# Fitting a two-helix minibinder to Nudix hydrolase 14

The surface this binder covers is a patch of helices and loops, largely nonpolar with a few charged side chains, on the Nudix hydrolase domain of Arabidopsis thaliana chloroplastic Nudix hydrolase 14.

Target sequence: ARGPAVAVLILLESDGETYAVLTEQVRVPTGKIVLELPAGMLDDDKGDFVGTAVREVEEEIGIKLKKEDMVDLTAFLDPSTGYRIFPSPGGCDEEMSVFLYRGQVEKETIRQLQGKETGLREHGEFIKVRLIPYRELWRKTADAKVLMSIGLYE

Starting binder sequence: NEEEEYIEFIRRLLGFSEYYYREAIYYYKKGDSEENYKYYKYYRSMYEILSQIIIRLIRRLRRRRANQ

Folding the sequences together gives this model.
């Protein structure tokens, strides 16, 4: 199998406040609302994890990130881990790299992004962009991958 | 206060770590099929990653307390 995944912990700063950008969606089997990192899959992009991350964020969130501002958080893991987080139990060949992006934005950008609907409506799913004050993020997510990204960033 | 929130965060990570550990043991005992190995590998790897993060956070907490 092929197609490792990338995700981004996006931290946008405006007027001294830091917001994390996540996607909100309902998990059909449980009906629970889940806050997740923006993420995408590599198809044939050998080694271009950063480019894939930028592209997926633009598609899912609608903002253009600068490649040079991306930091590979999973690179800080002990080499014995292979520098990867695994996104699902059924896909042991599917690995996830987590990047950090920090950027300054205008307050208007925060307002425009909050609650923005994007994505996969033709599949019957509804994806909403959510900006969460970073200091509150760990309380508002049940996703292990988000919690791990916070732990790696701290 | 910030230290209490930090400790609560670590506790949440420990909860996930325990869950992944138990799931890894379950699939390890279930059998040698290729599918069971994939699930075992996933849960074991997640447990190992969480352990590294948790240890690092605990060491940081101890350093903060020592500098007070």
């Amino acid at each position: 199998a092929r197609g490792p995944a990338v995700a981004v912990l996006i931290l946008l700063e405006s007027d001294g406040e830091t917001y994390a950008v996540l996607t909100e969606q309902v998990r059909v089997p449980t009906g629970k609302i889940v806050l997740e990192l923006p993420a995408g899959m590599l198809d044939d992009d050998k080694g271009d994890f950063v480019g894939t991350a930028v592209r997926e964020v633009e598609e899912e969130i609608g903002i253009k990130l600068k490649k040079e501002d991306m930091v590979d958080l999973t690179a800080f893991l002990d080499p014995s881990t292979g520098y990867r987080i695994f996104p699902s139990p059924g896909g042991c060949d599917e690995e996830m790299s987590v990047f950090l992006y920090r950027g300054q934005v205008e307050k208007e950008t925060i307002r425009q992004l909050q609650g923005k609907e994007t994505g996969l409506r033709e599949h019957g799913e509804f994806i909403k962009v959510r900006l969460i004050p970073y200091r509150e993020l760990w309380r508002k997510t049940a996703d292990a991958k988000v919690l791990m990204s916070i732990g790696l960033y701290e | 206060n910030e230290e209490e929130e930090y400790i609560e965060f670590i506790r949440r990570l420990l909860g996930f770590s325990e869950y992944y550990y138990r799931e890894a043991i379950y699939y390890y005992k279930k059998g040698d099929s290729e599918e069971n190995y994939k699930y075992y590998k996933y849960y074991r790897s997640m447990y190992e990653i969480l352990s590294q993060i948790i240890i690092r956070l605990i060491r940081r907490l101890r350093r903060r307390r020592a500098n007070q």

All structures and binding effects here are computed, not measured. Each variant is made from, and compared with, the working design, meaning the best so far. Residues numbered up to 68 below are the binder's, and higher numbers are the target's.

## Positions along both binder helices

All told, the E5M, F16Y and K38L variant is predicted to bind no differently from the starting design. Neither can be placed reliably on the target, so there are no contacts to compare.

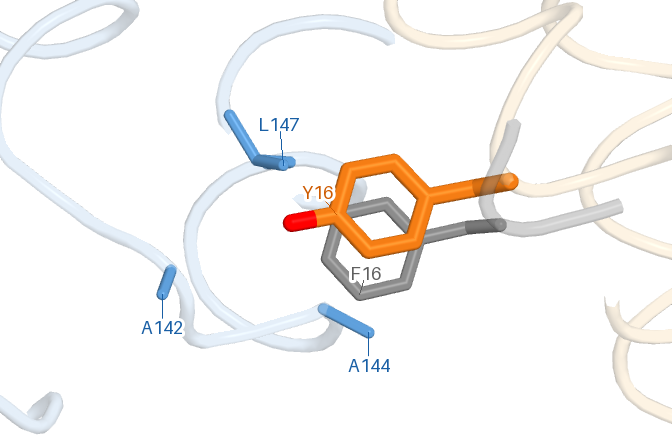
F16Y near target A142, A144 and L147, with the old side chain gray, the new one orange and target residues blue. Here and below, any dashes link polar atoms that lie close in one sampled model; only those that persist from model to model count as bonds in the text.

With E5I, Y39M and Q52R, the binder's predicted hold loosens. The replacements remove an acid and an aromatic ring and add a positive charge, but without a trustworthy pose the cause stays open.

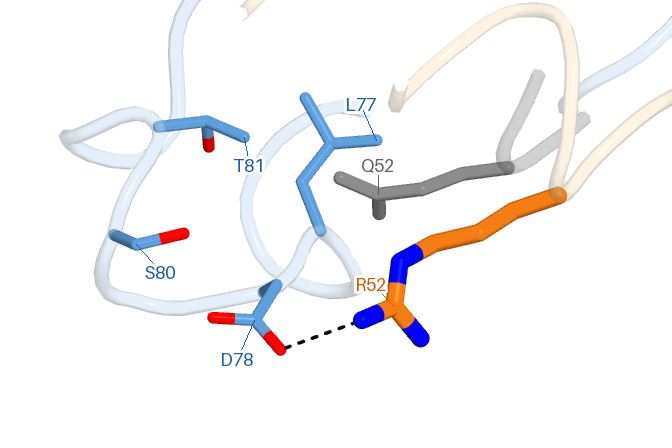
Q52R beside target L77, D78, S80 and T81.

Carrying I49A, the modelled complex appears about as stable as the working design. Trimming this helix 2 side chain to a methyl group leaves the binder's placement unresolved.

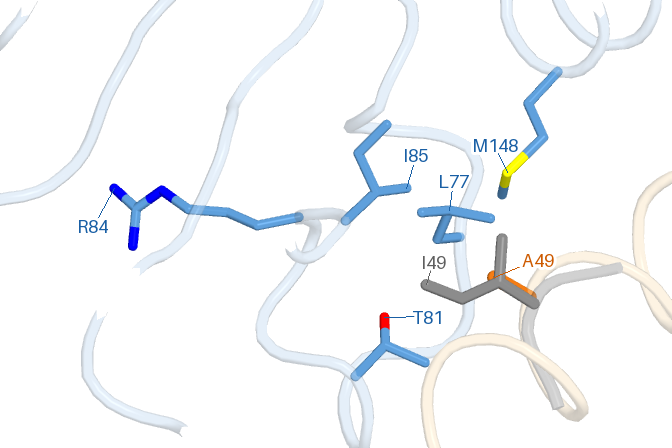
I49A with target L77, T81, I85 and M148.

The L13Y, I49W and L50V variant is expected to bind more weakly. Two aliphatic side chains become bulky aromatics and a third shrinks, though no dependable contacts show which matters.

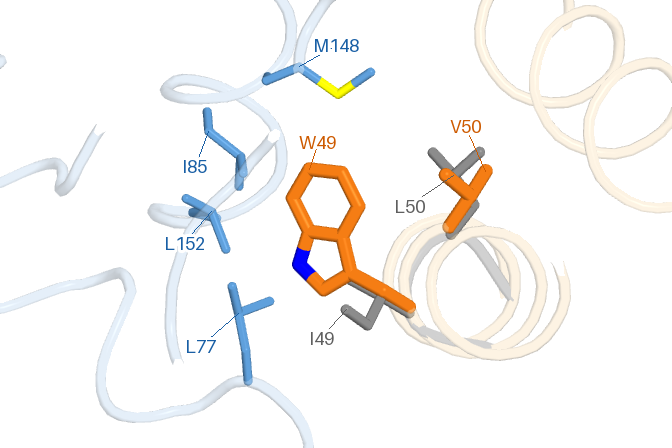
I49W and L50V near target L77, I85, M148 and L152, with the old binder overlaid on the new pose.

With F16I, the computed hold is essentially unchanged. The isoleucine on helix 1 only grazes target L147, and the starting sequence remains the working design.

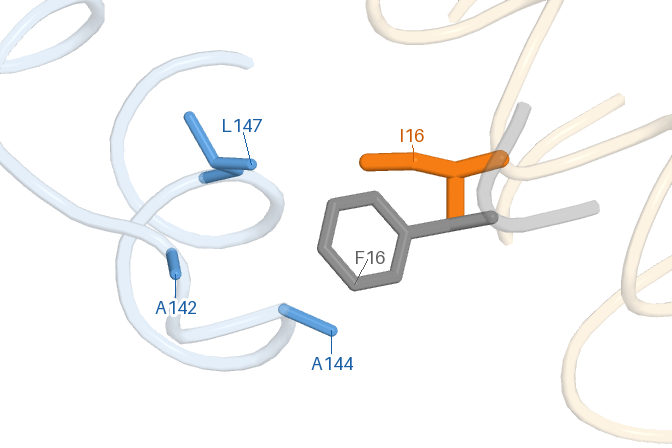
F16I near target A142, A144 and L147.

## Helix 2 and the target from L77 to E154

Carrying R60K, the modelled complex appears slightly more stable. The binder now has a definite pose, with K60, late in helix 2, resting against target E154 and hydrogen bonding to its backbone. The charge is conserved, so lysine's smaller tip may simply fit this spot better. R60K is carried forward.

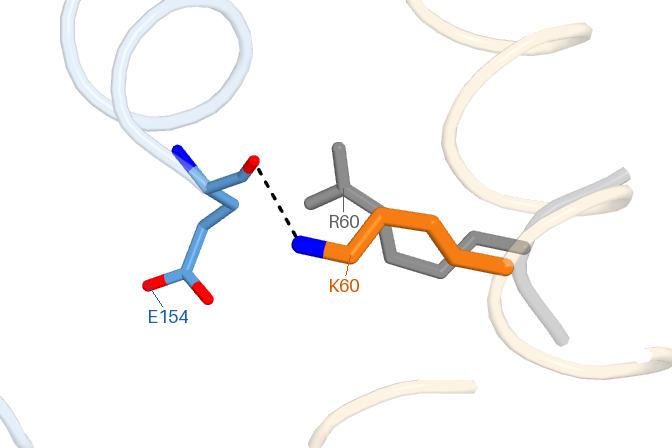
R60K beside target E154.

Overall, the I49R, L50Y and Q52N variant is predicted to bind more weakly. In the working design, I49 lies against target L77, T81 and I85, L50 meets M148, and Q52 hydrogen bonds to the backbone of D78. The variant has no reliable pose. A charge among mostly nonpolar neighbours is a plausible cause, but the bulkier tyrosine or shorter amide could contribute.

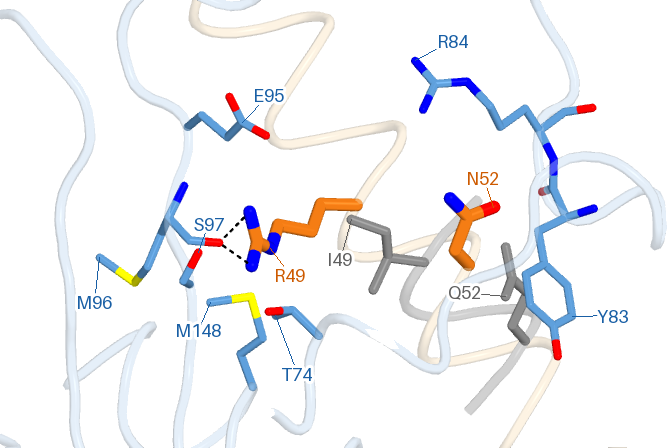
I49R and Q52N with target residues including Y83, R84, E95 and M148.

With F16I and I53D, the predicted hold loosens. Beforehand, F16 contacts target A144 and L147, while I53 nestles against M148, G151 and L152. Afterwards the placement is uncertain. Since F16I alone is neutral in the starting design, the likelier cost is burying aspartate's charge on a nonpolar surface.

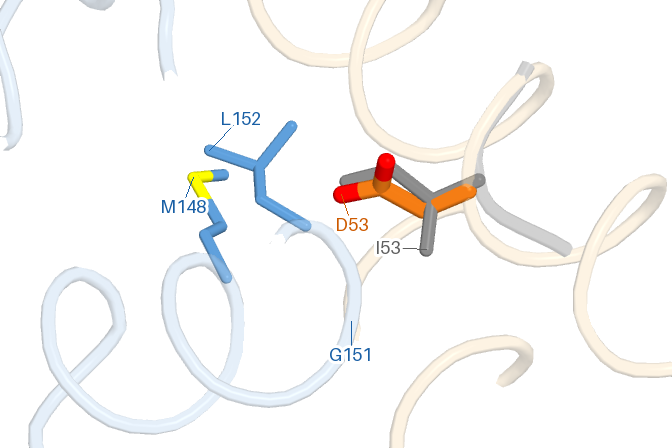
I53D with target M148, G151 and L152.

## Helix 1 and the region around target W138

Carrying E5D and R12K, the modelled complex appears more stable than the working design. D5 keeps the salt bridge to target R139. K12 retains arginine's hydrogen bonds to the W138 and T141 backbones and its contact with L147, and now also leans on W138. Elsewhere, binder Y20 reaches A144. Shorter side chains of the same charge may let helix 1 sit more snugly, though neither replacement is tested alone. Both are kept.

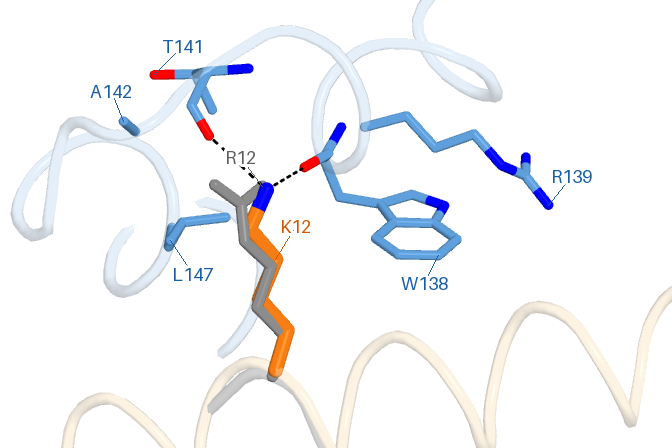
R12K among target W138, R139, T141 and L147.

## The target's glycine-rich loop and the helix bearing L147

On balance, the K38R and I49P variant is expected to bind more weakly. R38 gains a hydrogen bond to the target G90 backbone and touches G91, where lysine has no lasting contact. P49, however, keeps only L77, losing I85 and M148. Binder Y42, Q52 and L57 gain contacts while Y20 and Y43 lose them. Proline lacks the backbone NH that a helix relies on, so a distorted helix 2 is a reasonable inference.

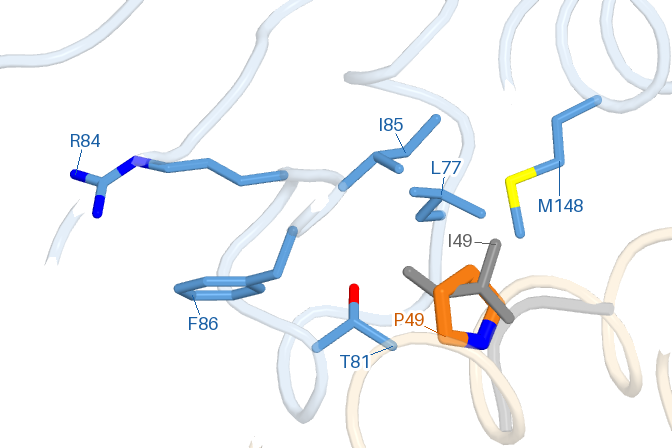
I49P with target L77, I85, F86 and M148.

With Y6F, F16V and K41R, the computed hold tightens. Position 6 only brushes target E154, with or without its hydroxyl, and position 41 has no steady partner either way. V16 merely skims A144 and L147, where phenylalanine lies against both and A142, while binder L57 gains contact with E154. Less bulk might let the helices settle differently, but the contacts do not clearly explain the gain. All three replacements join the working design.

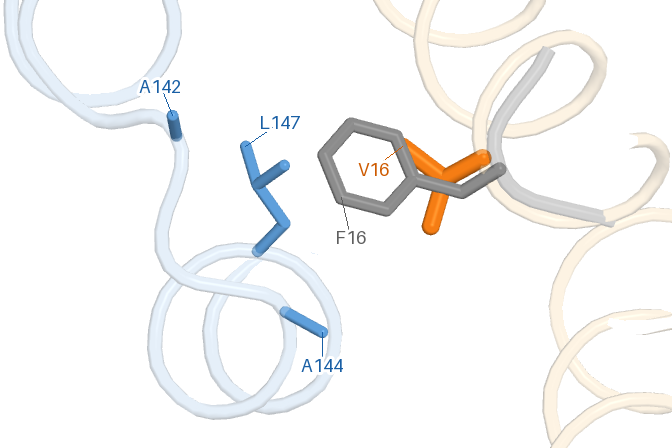
F16V facing target A142, A144 and L147.

Carrying K12Q, I53Y and L57Q, the modelled complex appears far less stable. No dependable pose remains. The replacements remove the charged amine that bonds to the target W138 and T141 backbones, put a large ring where I53 fits against M148, G151 and L152, and make the leucine beside E154 polar. Any of these could be costly.

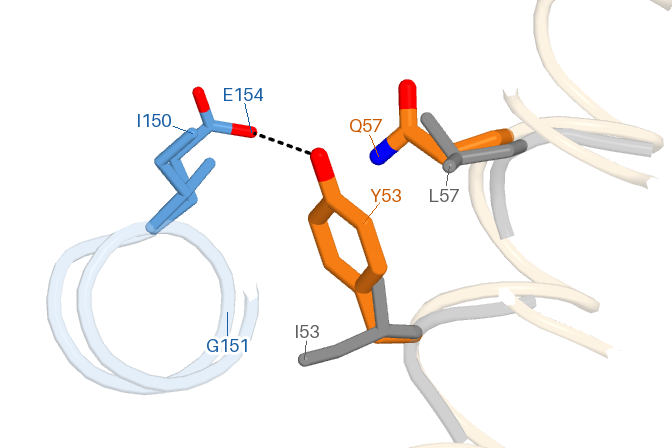
I53Y and L57Q near target I150, G151 and E154, with the old binder overlaid on the new pose.

## Helix 2 along target L77 to D93

All told, the E8Y, I49Q and L57N variant is predicted to bind far more weakly. The contacts alone would not suggest it. Y8 still touches target W138, and Q49 keeps L77, T81 and M148 while adding a hydrogen bond to the R84 backbone. N57 trades E154 for a bond to the G151 backbone, and binder Y42 and I53 gain contacts. Perhaps the new bonds fail to repay the cost of stripping water from two amides.

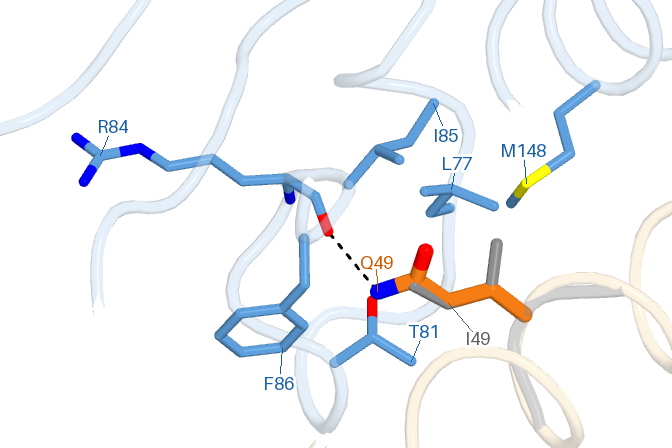
I49Q among target L77, T81, R84 and M148.

With S45T, Q52R and I54L, the predicted hold loosens. Position 45 stays against target F86, and position 54 has no regular partner before or after. R52 forms a salt bridge with D78 and a hydrogen bond to S80, but gives up glutamine's L77 contact and its bond to the D78 backbone. Binder Y42 also picks up P87. Exposed salt bridges often contribute little, so the exchange at 52 may be a poor one.

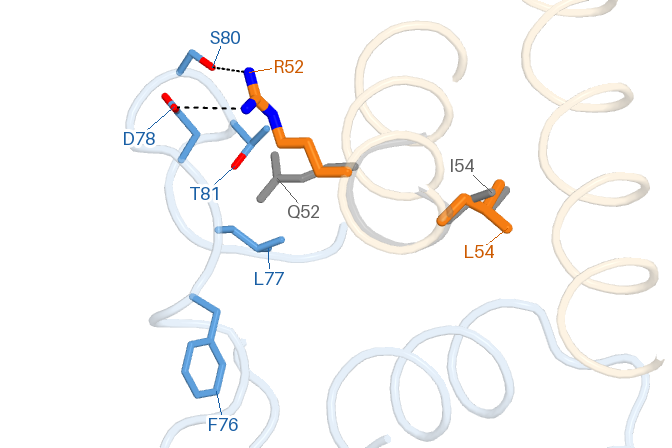
Q52R and I54L with target L77, D78 and S80.

Carrying K38R and S51A, the modelled complex appears about as stable as the working design. Position 38 swaps contact with target C92 for a hydrogen bond to the G91 backbone, position 51 stays unengaged, and binder R41 gains a salt bridge with D93. These polar contacts bring no evident net benefit, and neither replacement is kept. The result also points to I49P as the liability in the earlier K38R pairing.

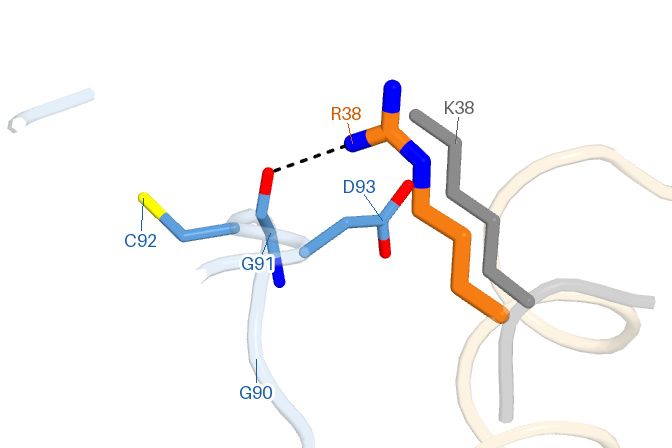
K38R beside target G90, G91, C92 and D93.

The S45G variant is expected to bind about as well as the working design. Glycine loses most of serine's contact with target F86, and binder L57 leaves E154, while R41 settles against D93 in a salt bridge. The shifts may offset each other, and serine stays.

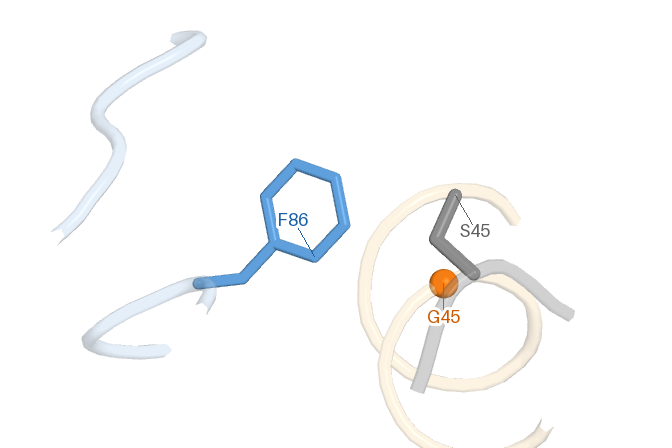
S45G next to target F86.

## The whole interface

The best design carries E5D, Y6F, R12K, F16V, K41R and R60K. It is predicted to bind far better than the start, with moderate confidence in the modelled interface.

Final binder sequence: NEEEDFIEFIRKLLGVSEYYYREAIYYYKKGDSEENYKYYRYYRSMYEILSQIIIRLIRKLRRRRANQ

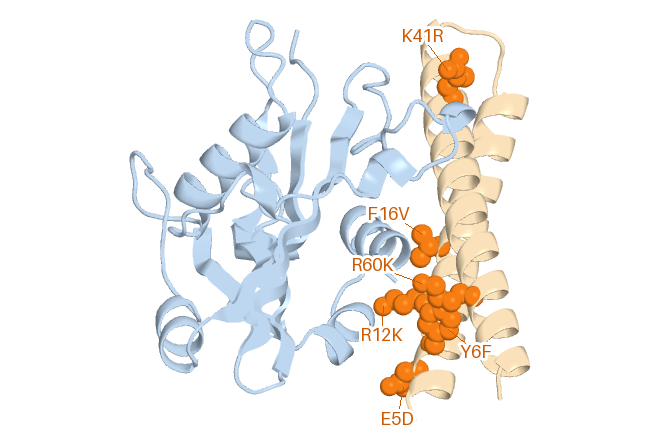
The final complex, with the target pale blue, the binder pale orange and side chains that differ from the start as orange spheres.

The predictions favor a nonpolar centre on helix 2, where binder M46, I49, L50 and I53 gather around target M148. Further along the surface, binder Y39 and Y42 cover the loop from F86 to P89. Helix 1 adds F9 against target W138, I150 and G151, L13 against L147, and Y20 against A144, while a small valine suffices at 16.

Around that centre, they favor polar groups that reach the target's backbone: lysine at 12 for W138 and T141, glutamine at 52 for D78, and lysine at 60 for E154. An acid at 5 pairs with target R139.

They disfavor proline, polar or very bulky residues at 49, aspartate or tyrosine at 53, amides at 57, and arginine or asparagine at 52. Each of those warnings comes from combined replacements, but together they suggest that extra hydrogen bonds are a poor substitute for well-fitted aliphatic side chains on this surface.